Fitting an antibody to a charged edge of a Brevibacillus maturase

This site on a Brevibacillus maturase posed a problem of mixed chemistry. Arginines and glutamates lay among valines and aromatic rings on a set of strands, with a polar helix alongside. An antibody Fv had to meet both kinds of charge, cover the greasy patches and make up for the water it displaced from polar groups.

Target sequence: MERDGQAAKGEQELLRLYILFGLLFRAVMADWERMRQVPLKLSYHWLFEELSRWAERQHHRLRRHLRQRGCVLLSARREQGVYVVQYRLRGYVREAVYFIEVLRAECQELVRLWIMQQHVLRQDPGAMGPERHARQIGREEEGEKAT

Starting Fv: VH: QVQLQQSDAELVKPGASVKISCKASGYNFANDNMHWVKQKPEQGLEWIGYIYPGPSYTKYNEKFKGKATLTADKSSSTAYMQLNSLTSEDSAVYFCKMPEFDYWGQGTTLTVSS VL: DIVMTQSQKFMSTSLGNRVSVTCKASQNINKYVAWFQQKPGQSPKTLIYSASTRASGVPDRFTGSGSGTDFTLTINNVQSEDLAEYFCQQADTIPLTFGGGTKLEIK

The two are predicted to dock like this:
């Protein structure tokens, strides 16, 4: 298969989303722990449980997809406002670099889309197919199986 | 299709600086590395470093720190390499390349002549 | 830094022959070597990556082998258009490093 910009763009986008959902999961878990320290009038346990579970499922699905394309994460490190992610693709060690604040803002957008997705599924489960929605926030929002 | 177009050959005096450009098309410039490689006649290739244009993150071969400065302009999808304090040892052909194996610029010949 | 050594700077052969270009790494790099072809006046072109995987569009007369520290590019049935310089590169560890090159001439 040709290694043109479209193929590289595909793996790059999958990697970005993989990092994004990992960050989302960790942020939700951290916020959930903090909220346990505060007396609240309502219980939000179900919300954090469902959102964190969704984020984790997407994270694992994306990891499998990356491995199927021969893309393996090697390490990640934080450097003054960026994540530097080292990975291997097609025999080469490579690095990808993301602004942490941009990833955080995108995590906020993922939460909004998750909420919207729940609303659409209740009214018309077929109206927004998983493939279409996943392409907006992630490629693989199919199935609910963790690995 | 990925294409990398480099600026024209340069003839410069020792001690000067030069800025070589690499205009990219056919992929998302902000979201991939742009590498620079030096080749002297009858000698091997040397990796200079990369820039990741989105956050303007650079990594340099230690040998080229202080000699080369990598920058990028996302709006024009153009990467730049500035070479400072030029000497005859800097006379070479310089390539930009994508991390993908087959996408090299055409090369820019730099001649430093007293 | 990982040093890549191509001990033969110059090789000469005849059309139709088999030729092998060798490359040695200063440490174990698993299979993470690439081979490039550079024709006179042109940019390098990838032939092989991961020691033995041919890049798209590369004729099957180009084969790569080896692992660890010793790697070989073999050109079978040498053609006139194979007049070029051949470089190895380790792709295991940044900074990426190249061999010194081997010029192939055809008599």
């Amino acid at each position: 298969m040709e290694r043109d910009g479209q193929a590289a763009k595909g793996e790059q986008e999958l990697l970005r989303l993989y990092i994004l959902f990992g960050l989302l999961f960790r942020a939700v878990m951290a916020d959930w722990e903090r909220m346990r320290q505060v007396p609240l009038k309502l219980s939000y346990h179900w919300l954090f449980e469902e959102l964190s579970r969704w984020a984790e499922r997407q994270h694992h699905r994306l990891r499998r997809h990356l491995r199927q394309r021969g893309c393996v994460l090697l390490s990640a490190r934080r450097e003054q406002g960026v994540y530097v992610v080292q990975y291997r693709l097609r025999g080469y060690v490579r690095e990808a670099v993301y602004f942490i604040e941009v990833l955080r803002a995108e995590c906020q957008e993922l939460v909004r889309l998750w909420i919207m997705q729940q609303h659409v599924l209740r009214q018309d489960p077929g109206a927004m197919g998983p493939e279409r929605h996943a392409r907006q926030i992630g490629r693989e929002e199919e199935g609910e199986k963790a690995t | 299709q990925v294409q990398l177009q480099q600026s024209d050959a340069e003839l410069v005096k020792p001690g000067a600086s030069v800025k070589i450009s690499c205009k990219a098309s056919g992929y998302n410039f902000a979201n991939d590395n742009m590498h620079w490689v030096k080749q002297k006649p009858e000698q091997g290739l040397e990796w200079i470093g990369y820039i990741y244009p989105g956050p303007s993150y650079t990594k340099y071969n230690e040998k080229f720190k202080g000699k080369a400065t990598l920058t990028a302009d996302k709006s024009s999808s153009t990467a730049y390499m500035q070479l400072n304090s030029l000497t005859s040892e800097d006379s070479a052909v310089y390539f930009c390349k994508m991390p993908e194996f087959d996408y090299w610029g055409q090369g820019t010949t730099l001649t430093v002549s007293s | 830094d990982i040093v890549m050594t191509q001990s033969q700077k110059f090789m000469s052969t005849s059309l139709g022959n088999r030729v092998s270009v060798t490359c040695k790494a200063s440490q174990n790099i698993n299979k993470y070597v690439a081979w490039f072809q550079q024709k006179p006046g042109q940019s390098p072109k990838t032939l092989i990556y991961s020691a033995s995987t041919r890049a798209s569009g590369v004729p099957d007369r180009f084969t790569g082998s080896g692992s660890g520290t010793d790697f070989t590019l073999t050109i079978n049935n040498v053609q006139s258009e194979d007049l070029a310089e051949y470089f190895c590169q380790q792709a295991d560890t940044i900074p990426l490093t190249f061999g010194g090159g081997t010029k192939l001439e055809i008599k």

Every structure and outcome here was computed rather than measured, so each verdict on binding is a prediction from a modeled interface. Numbering runs sequentially along each chain, not by an antibody scheme. Antibody residues carry a VH or VL label, and unlabeled residues belong to the target.

In the starting model, the VH loops lay along Arg94 to Phe99 and reached Arg90, while VL gathered around Arg88 to Val93. A script chose the mutations, and each mutant was compared with the template, meaning the best design up to that point.

1. The mutant with VH P55L and VL Y49Q ranked worse than the template. VH Pro55, in CDR-H2, had rested against Val97 and Phe99, but leucine kept only Phe99, and nearby VH Tyr52 lost Ala96. In the framework, VL Tyr49 had packed on Arg90, which glutamine only grazed. Thinner packing at either spot could explain the drop.

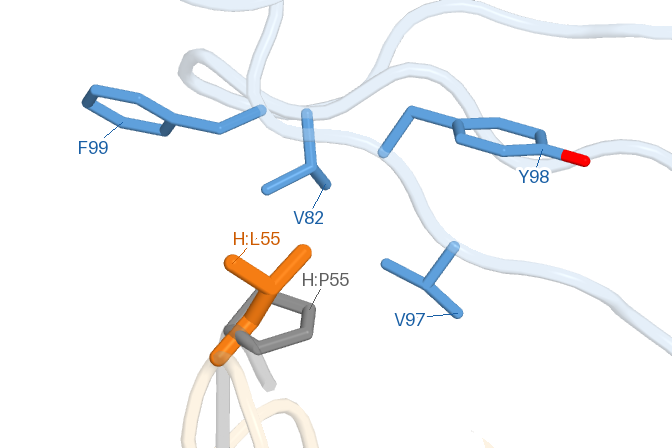
VH P55L near Val97, Tyr98 and Phe99, with the old side chain in gray, the new one in orange and target residues in blue. Each close-up shows one of several predicted models, with close polar atoms joined by dashes; the discussion ignores those that don't recur across predictions.

2. VH E100M with VL Y32M underperformed badly in silico. VH Glu100, in CDR-H3, had formed salt bridges with Arg90 and Arg94, and VL Tyr32, in CDR-L1, had lain against Arg88 and Gly91. Methionine offers neither a charge nor a flat ring. The mutant could not be placed reliably, so its own contacts remained unknown.

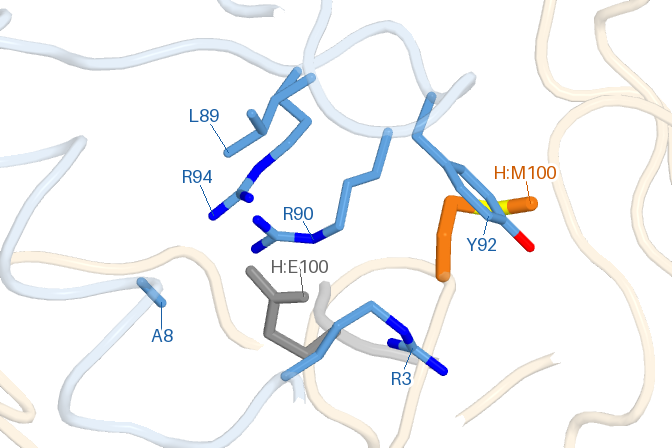
VH E100M, overlaid on the template's pose, near Arg90, Tyr92 and Arg94.

3. Pairing VH Y27F with VL L96M left the ranking about the same, and the template stayed. Neither ring at VH 27 touched the target steadily. VL Leu96, in CDR-L3, had packed on Tyr92, and methionine did not. VL Gln89 also lost its hydrogen bond to Tyr92, but VL Tyr49 gained packing there, perhaps compensating.

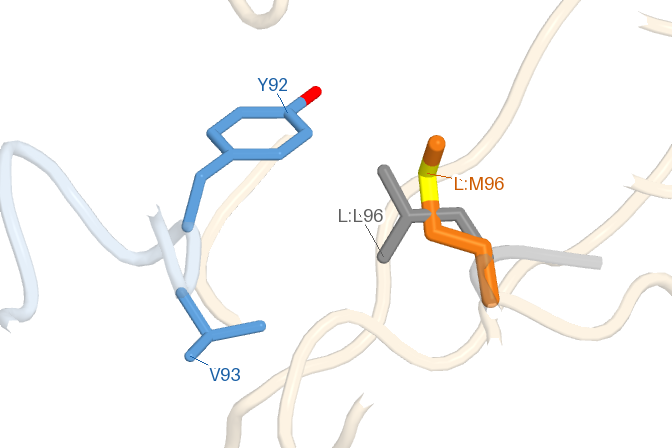
VL L96M beside Tyr92 and Val93.

4. VH P55E and D102W, together with VL Y49E and A91V, ranked far worse. No trustworthy pose emerged. VL Ala91 had sat against Tyr92 while its backbone hydrogen-bonded to Arg88 and Val93, so a branched valine may have crowded it. The glutamates put charges where VH Pro55 and VL Tyr49 had supplied packing, while VH Asp102 had had no stable contact to lose.

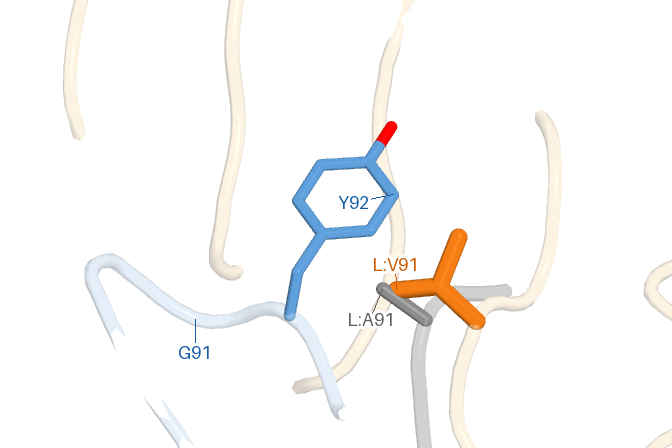
VL A91V, superimposed on the template's pose, next to Gly91 and Tyr92.

5. VH N33E plus VH S56D outperformed the template in silico and replaced it. VH Asn33, in CDR-H1, had hydrogen-bonded to the backbone of Glu95. Glutamate kept that bond, packed against Arg94 and Glu95, and added a salt bridge to Arg94. Elsewhere, VH Asp32 gained a hydrogen bond to Gln12 and VL Leu96 slipped off Tyr92. VH 56 made no steady contact before or after, making the longer, charged VH Glu33 the likelier contributor, though it was not tested alone.

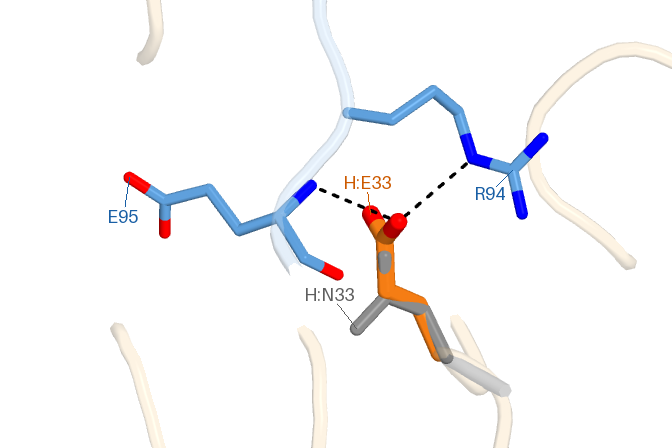
VH N33E with Arg94 and Glu95.

6. A mutant carrying VH G54D, VH Y57F, VL Y32H and VL S50L ranked much worse than the new template. VH Tyr57 had hydrogen-bonded to Glu79 and covered Val82, Val84 and Val97; phenylalanine lacks the hydroxyl for that bond. Histidine shrank the VL ring facing Arg88 and Gly91. VH Gly54 and VL Ser50 had only brushed the target, and larger residues may not have fitted. Without a dependable pose, these remained guesses.

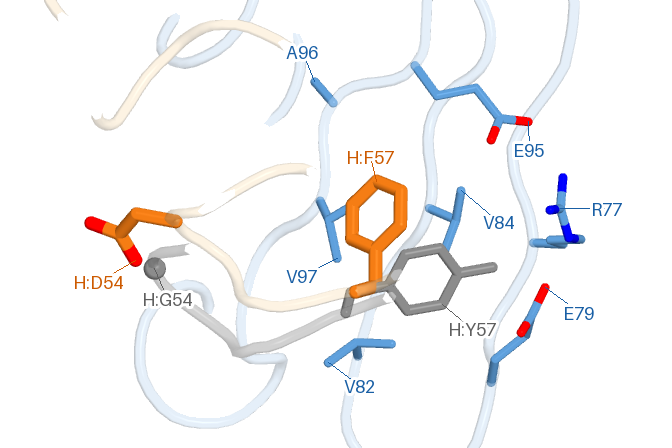
VH Y57F and G54D, laid onto the template's pose, with Arg77, Glu79, Val82, Val84 and Val97.

7. With VH Y50D and VH G54S, the Fv underperformed by a wide margin in silico. VH Tyr50 had both packed on Glu95 and hydrogen-bonded to it. Aspartate made no lasting contact, plausibly because it was short and shared the charge of Glu95. VH Glu33 also lost its packing on Arg94 and Glu95, although VL Leu96 regained Tyr92. Serine at VH 54, like glycine, hardly reached the target.

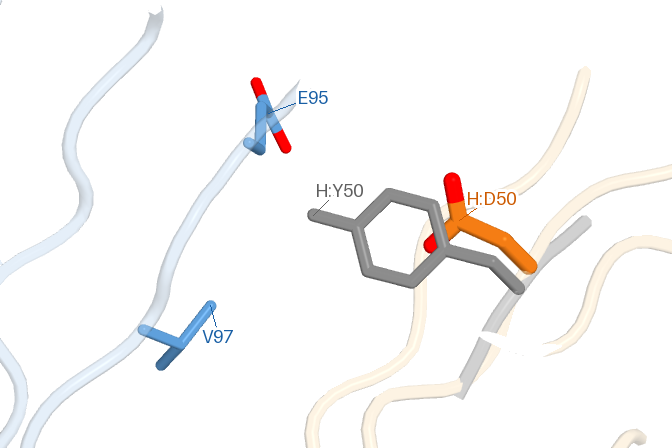
VH Y50D near Glu95 and Val97.

8. The VH mutations N31D, Y52L, P55I and E100D together ranked worse. Some contacts grew: VH Asp31 bonded to Gln12 through its backbone, and VH Ile55 added Tyr98 to Val97 and Phe99. VH Asp100 kept both salt bridges but lost packing on Tyr92. VH Leu52, however, covered only Val97, where tyrosine had also covered Ala96. VH Glu33 and VH Tyr50 stopped packing on Glu95, and VH Tyr57 left Val82. Looser packing along the strands may have outweighed the gains.

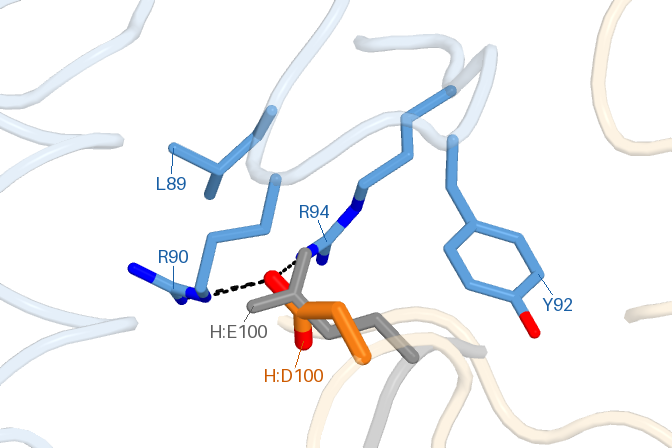
VH E100D among Arg90, Tyr92 and Arg94.

9. Combining VH E33Y with VL Q89T produced a far worse ranking, and the modeling settled on no convincing pose. Tyrosine removed the charge that VH Glu33 had offered Arg94 and added considerable bulk. Threonine was probably too short to keep the hydrogen bond from VL Gln89 to Tyr92. Either mutation could have been responsible.

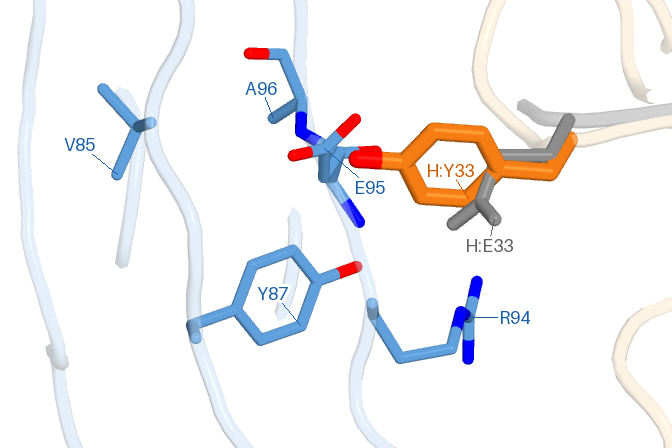
VH E33Y, placed on the template's pose, beside Arg94, Glu95 and Ala96.

10. VH F101W and VH Y103F ranked roughly level with the template, which was kept. In CDR-H3, VH Phe101 had packed on Asp4 and Arg90, whereas tryptophan found no steady partner. VH Tyr103 had packed on Met1 and bonded to its backbone, whereas phenylalanine merely skimmed Gly5. VH Glu100 lost its packing on Tyr92 too. That these losses cost so little suggested the contacts were dispensable.

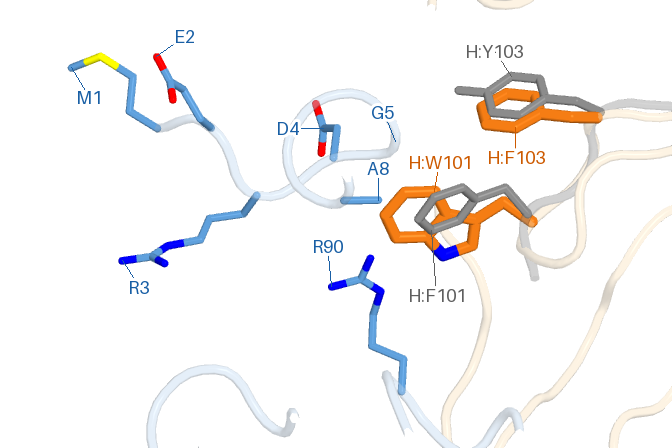
VH F101W and Y103F near Met1, Asp4, Gly5 and Arg90.

11. Next came VH Y52H and Y103F with VL S56G and L96D, a mutant that underperformed heavily in silico. VH His52 held Val97 but lost Ala96, as leucine had, and VH Glu33 stopped packing on Glu95. VH Phe103 again gave up the bond to Met1. The two VL residues went from faint contact to nothing steady. These modest losses did not fully explain so large a fall; one possibility was that VL Asp96 buried a charge near the junction of VH and VL.

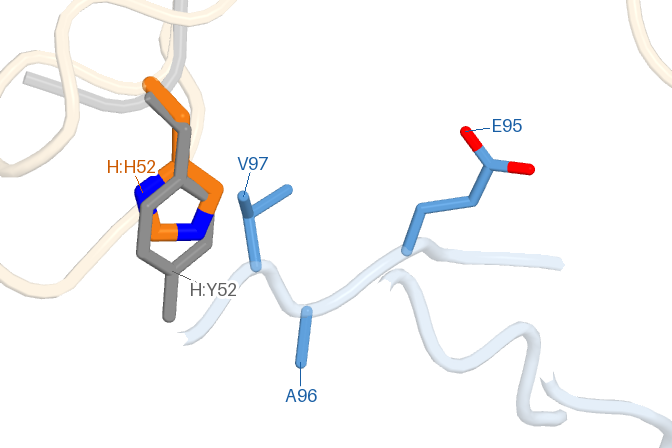
VH Y52H alongside Glu95, Ala96 and Val97.

12. VH E100V and Y103E, joined by VL Y32Q and Q89I, ranked far below the template. Valine could not bridge Arg90 and Arg94, and isoleucine could not hydrogen-bond to Tyr92. The rings that had faced Met1 and Arg88 were gone as well. No credible pose was found, and the causes could not be separated.

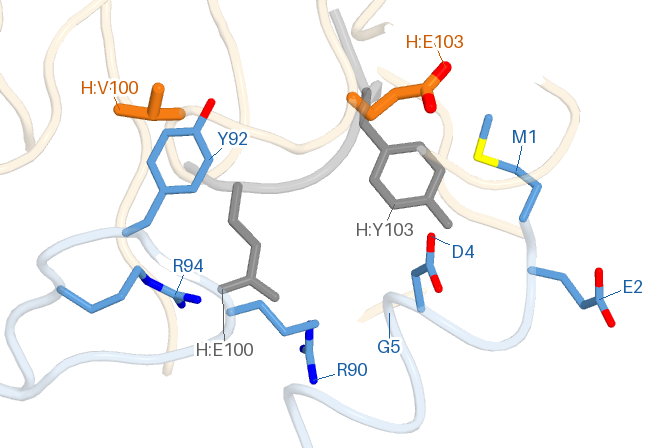
VH E100V and Y103E, overlaid on the template's pose, with Met1, Asp4, Arg90 and Arg94.

13. VH P55T with VH E100D ranked better and became the template. VH Thr55 packed on Val97, Tyr98 and Phe99, as isoleucine had, and also hydrogen-bonded to the backbone of Val97. A small, branched side chain with a hydroxyl seemed to suit this exposed strand backbone. VH Asp100 preserved both salt bridges, though its packing on Tyr92 disappeared, as did the bond from VH Asp32 to Gln12. E100D had also appeared in mutant 8, so its own effect stayed uncertain.

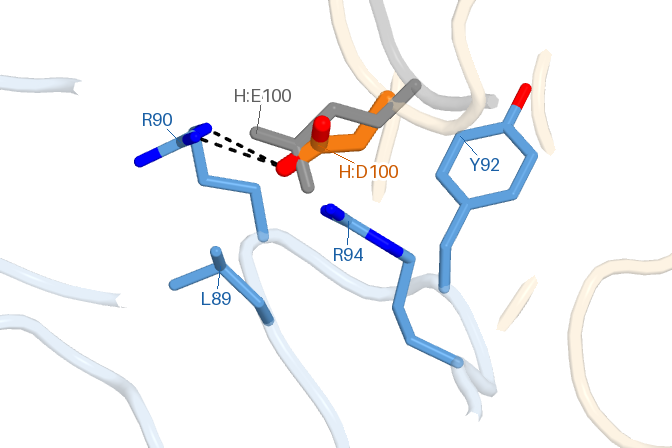
VH E100D with Arg90, Tyr92 and Arg94.

14. VH N28T, D32L and P99I, along with VL D92Y, outperformed that template in silico and were carried forward. VH Ile99 packed on both Tyr92 and Arg94, where proline had reached only Arg94. VH Leu32 traded a salt bridge with Arg94 for packing on Gln12. VL Tyr92 likewise gave up a salt bridge with Arg88 but kept the backbone hydrogen bond. VH Thr28 just brushed Lys9, and VH Tyr103 gained a hydrogen bond to Asp4. Added nonpolar contact may have outweighed the lost charge pairs and a new closeness of like charges between VH Asp100 and Glu11, but no mutation was isolated.

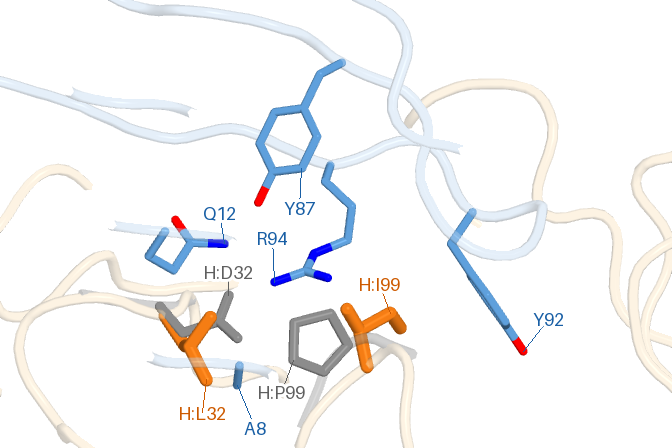
VH D32L and P99I near Gln12, Tyr92 and Arg94.

Mutant 14 was the best design overall, ranking far better than the start with a confidently predicted interface. It carried VH N28T, D32L, N33E, P55T, S56D, P99I and E100D, plus VL D92Y.

Final Fv: VH: QVQLQQSDAELVKPGASVKISCKASGYTFANLEMHWVKQKPEQGLEWIGYIYPGTDYTKYNEKFKGKATLTADKSSSTAYMQLNSLTSEDSAVYFCKMIDFDYWGQGTTLTVSS VL: DIVMTQSQKFMSTSLGNRVSVTCKASQNINKYVAWFQQKPGQSPKTLIYSASTRASGVPDRFTGSGSGTDFTLTINNVQSEDLAEYFCQQAYTIPLTFGGGTKLEIK

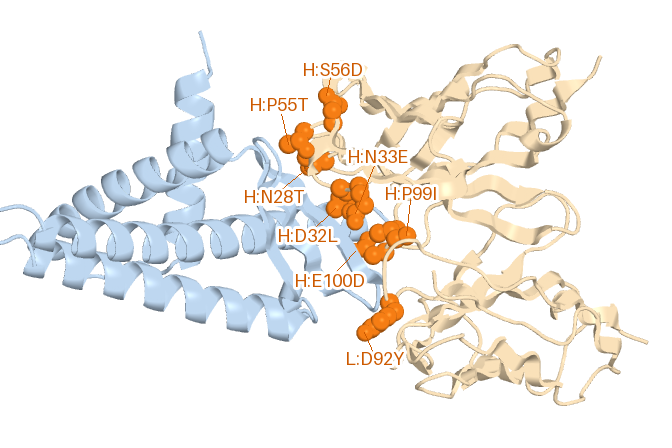
The final complex, with the target in pale blue, the Fv in pale orange and side chains that differ from the start as orange spheres.

The predictions favored acidic side chains at VH 33, facing Arg94, and VH 100, facing Arg90 and Arg94, while the salt bridges from VH 32 and VL 92 proved expendable. Along the strands they favored tyrosines at VH 50 for Glu95, VH 52 for Ala96 and Val97, and VH 57 for Glu79 and the valines, with threonine at VH 55 bonding to the Val97 backbone. Around Arg88 to Val93, the best model used a ring at VL 32, a small residue at VL 91, glutamine at VL 89 and a hydrophobic side chain at VH 99.

Since mutations always came in groups, the cautions are inferences too. The predictions argued against neutralizing VH 100, setting an acid at VH 50 opposite Glu95, putting a charge at VL 96, or shrinking the tyrosines at VH 52 and VL 32.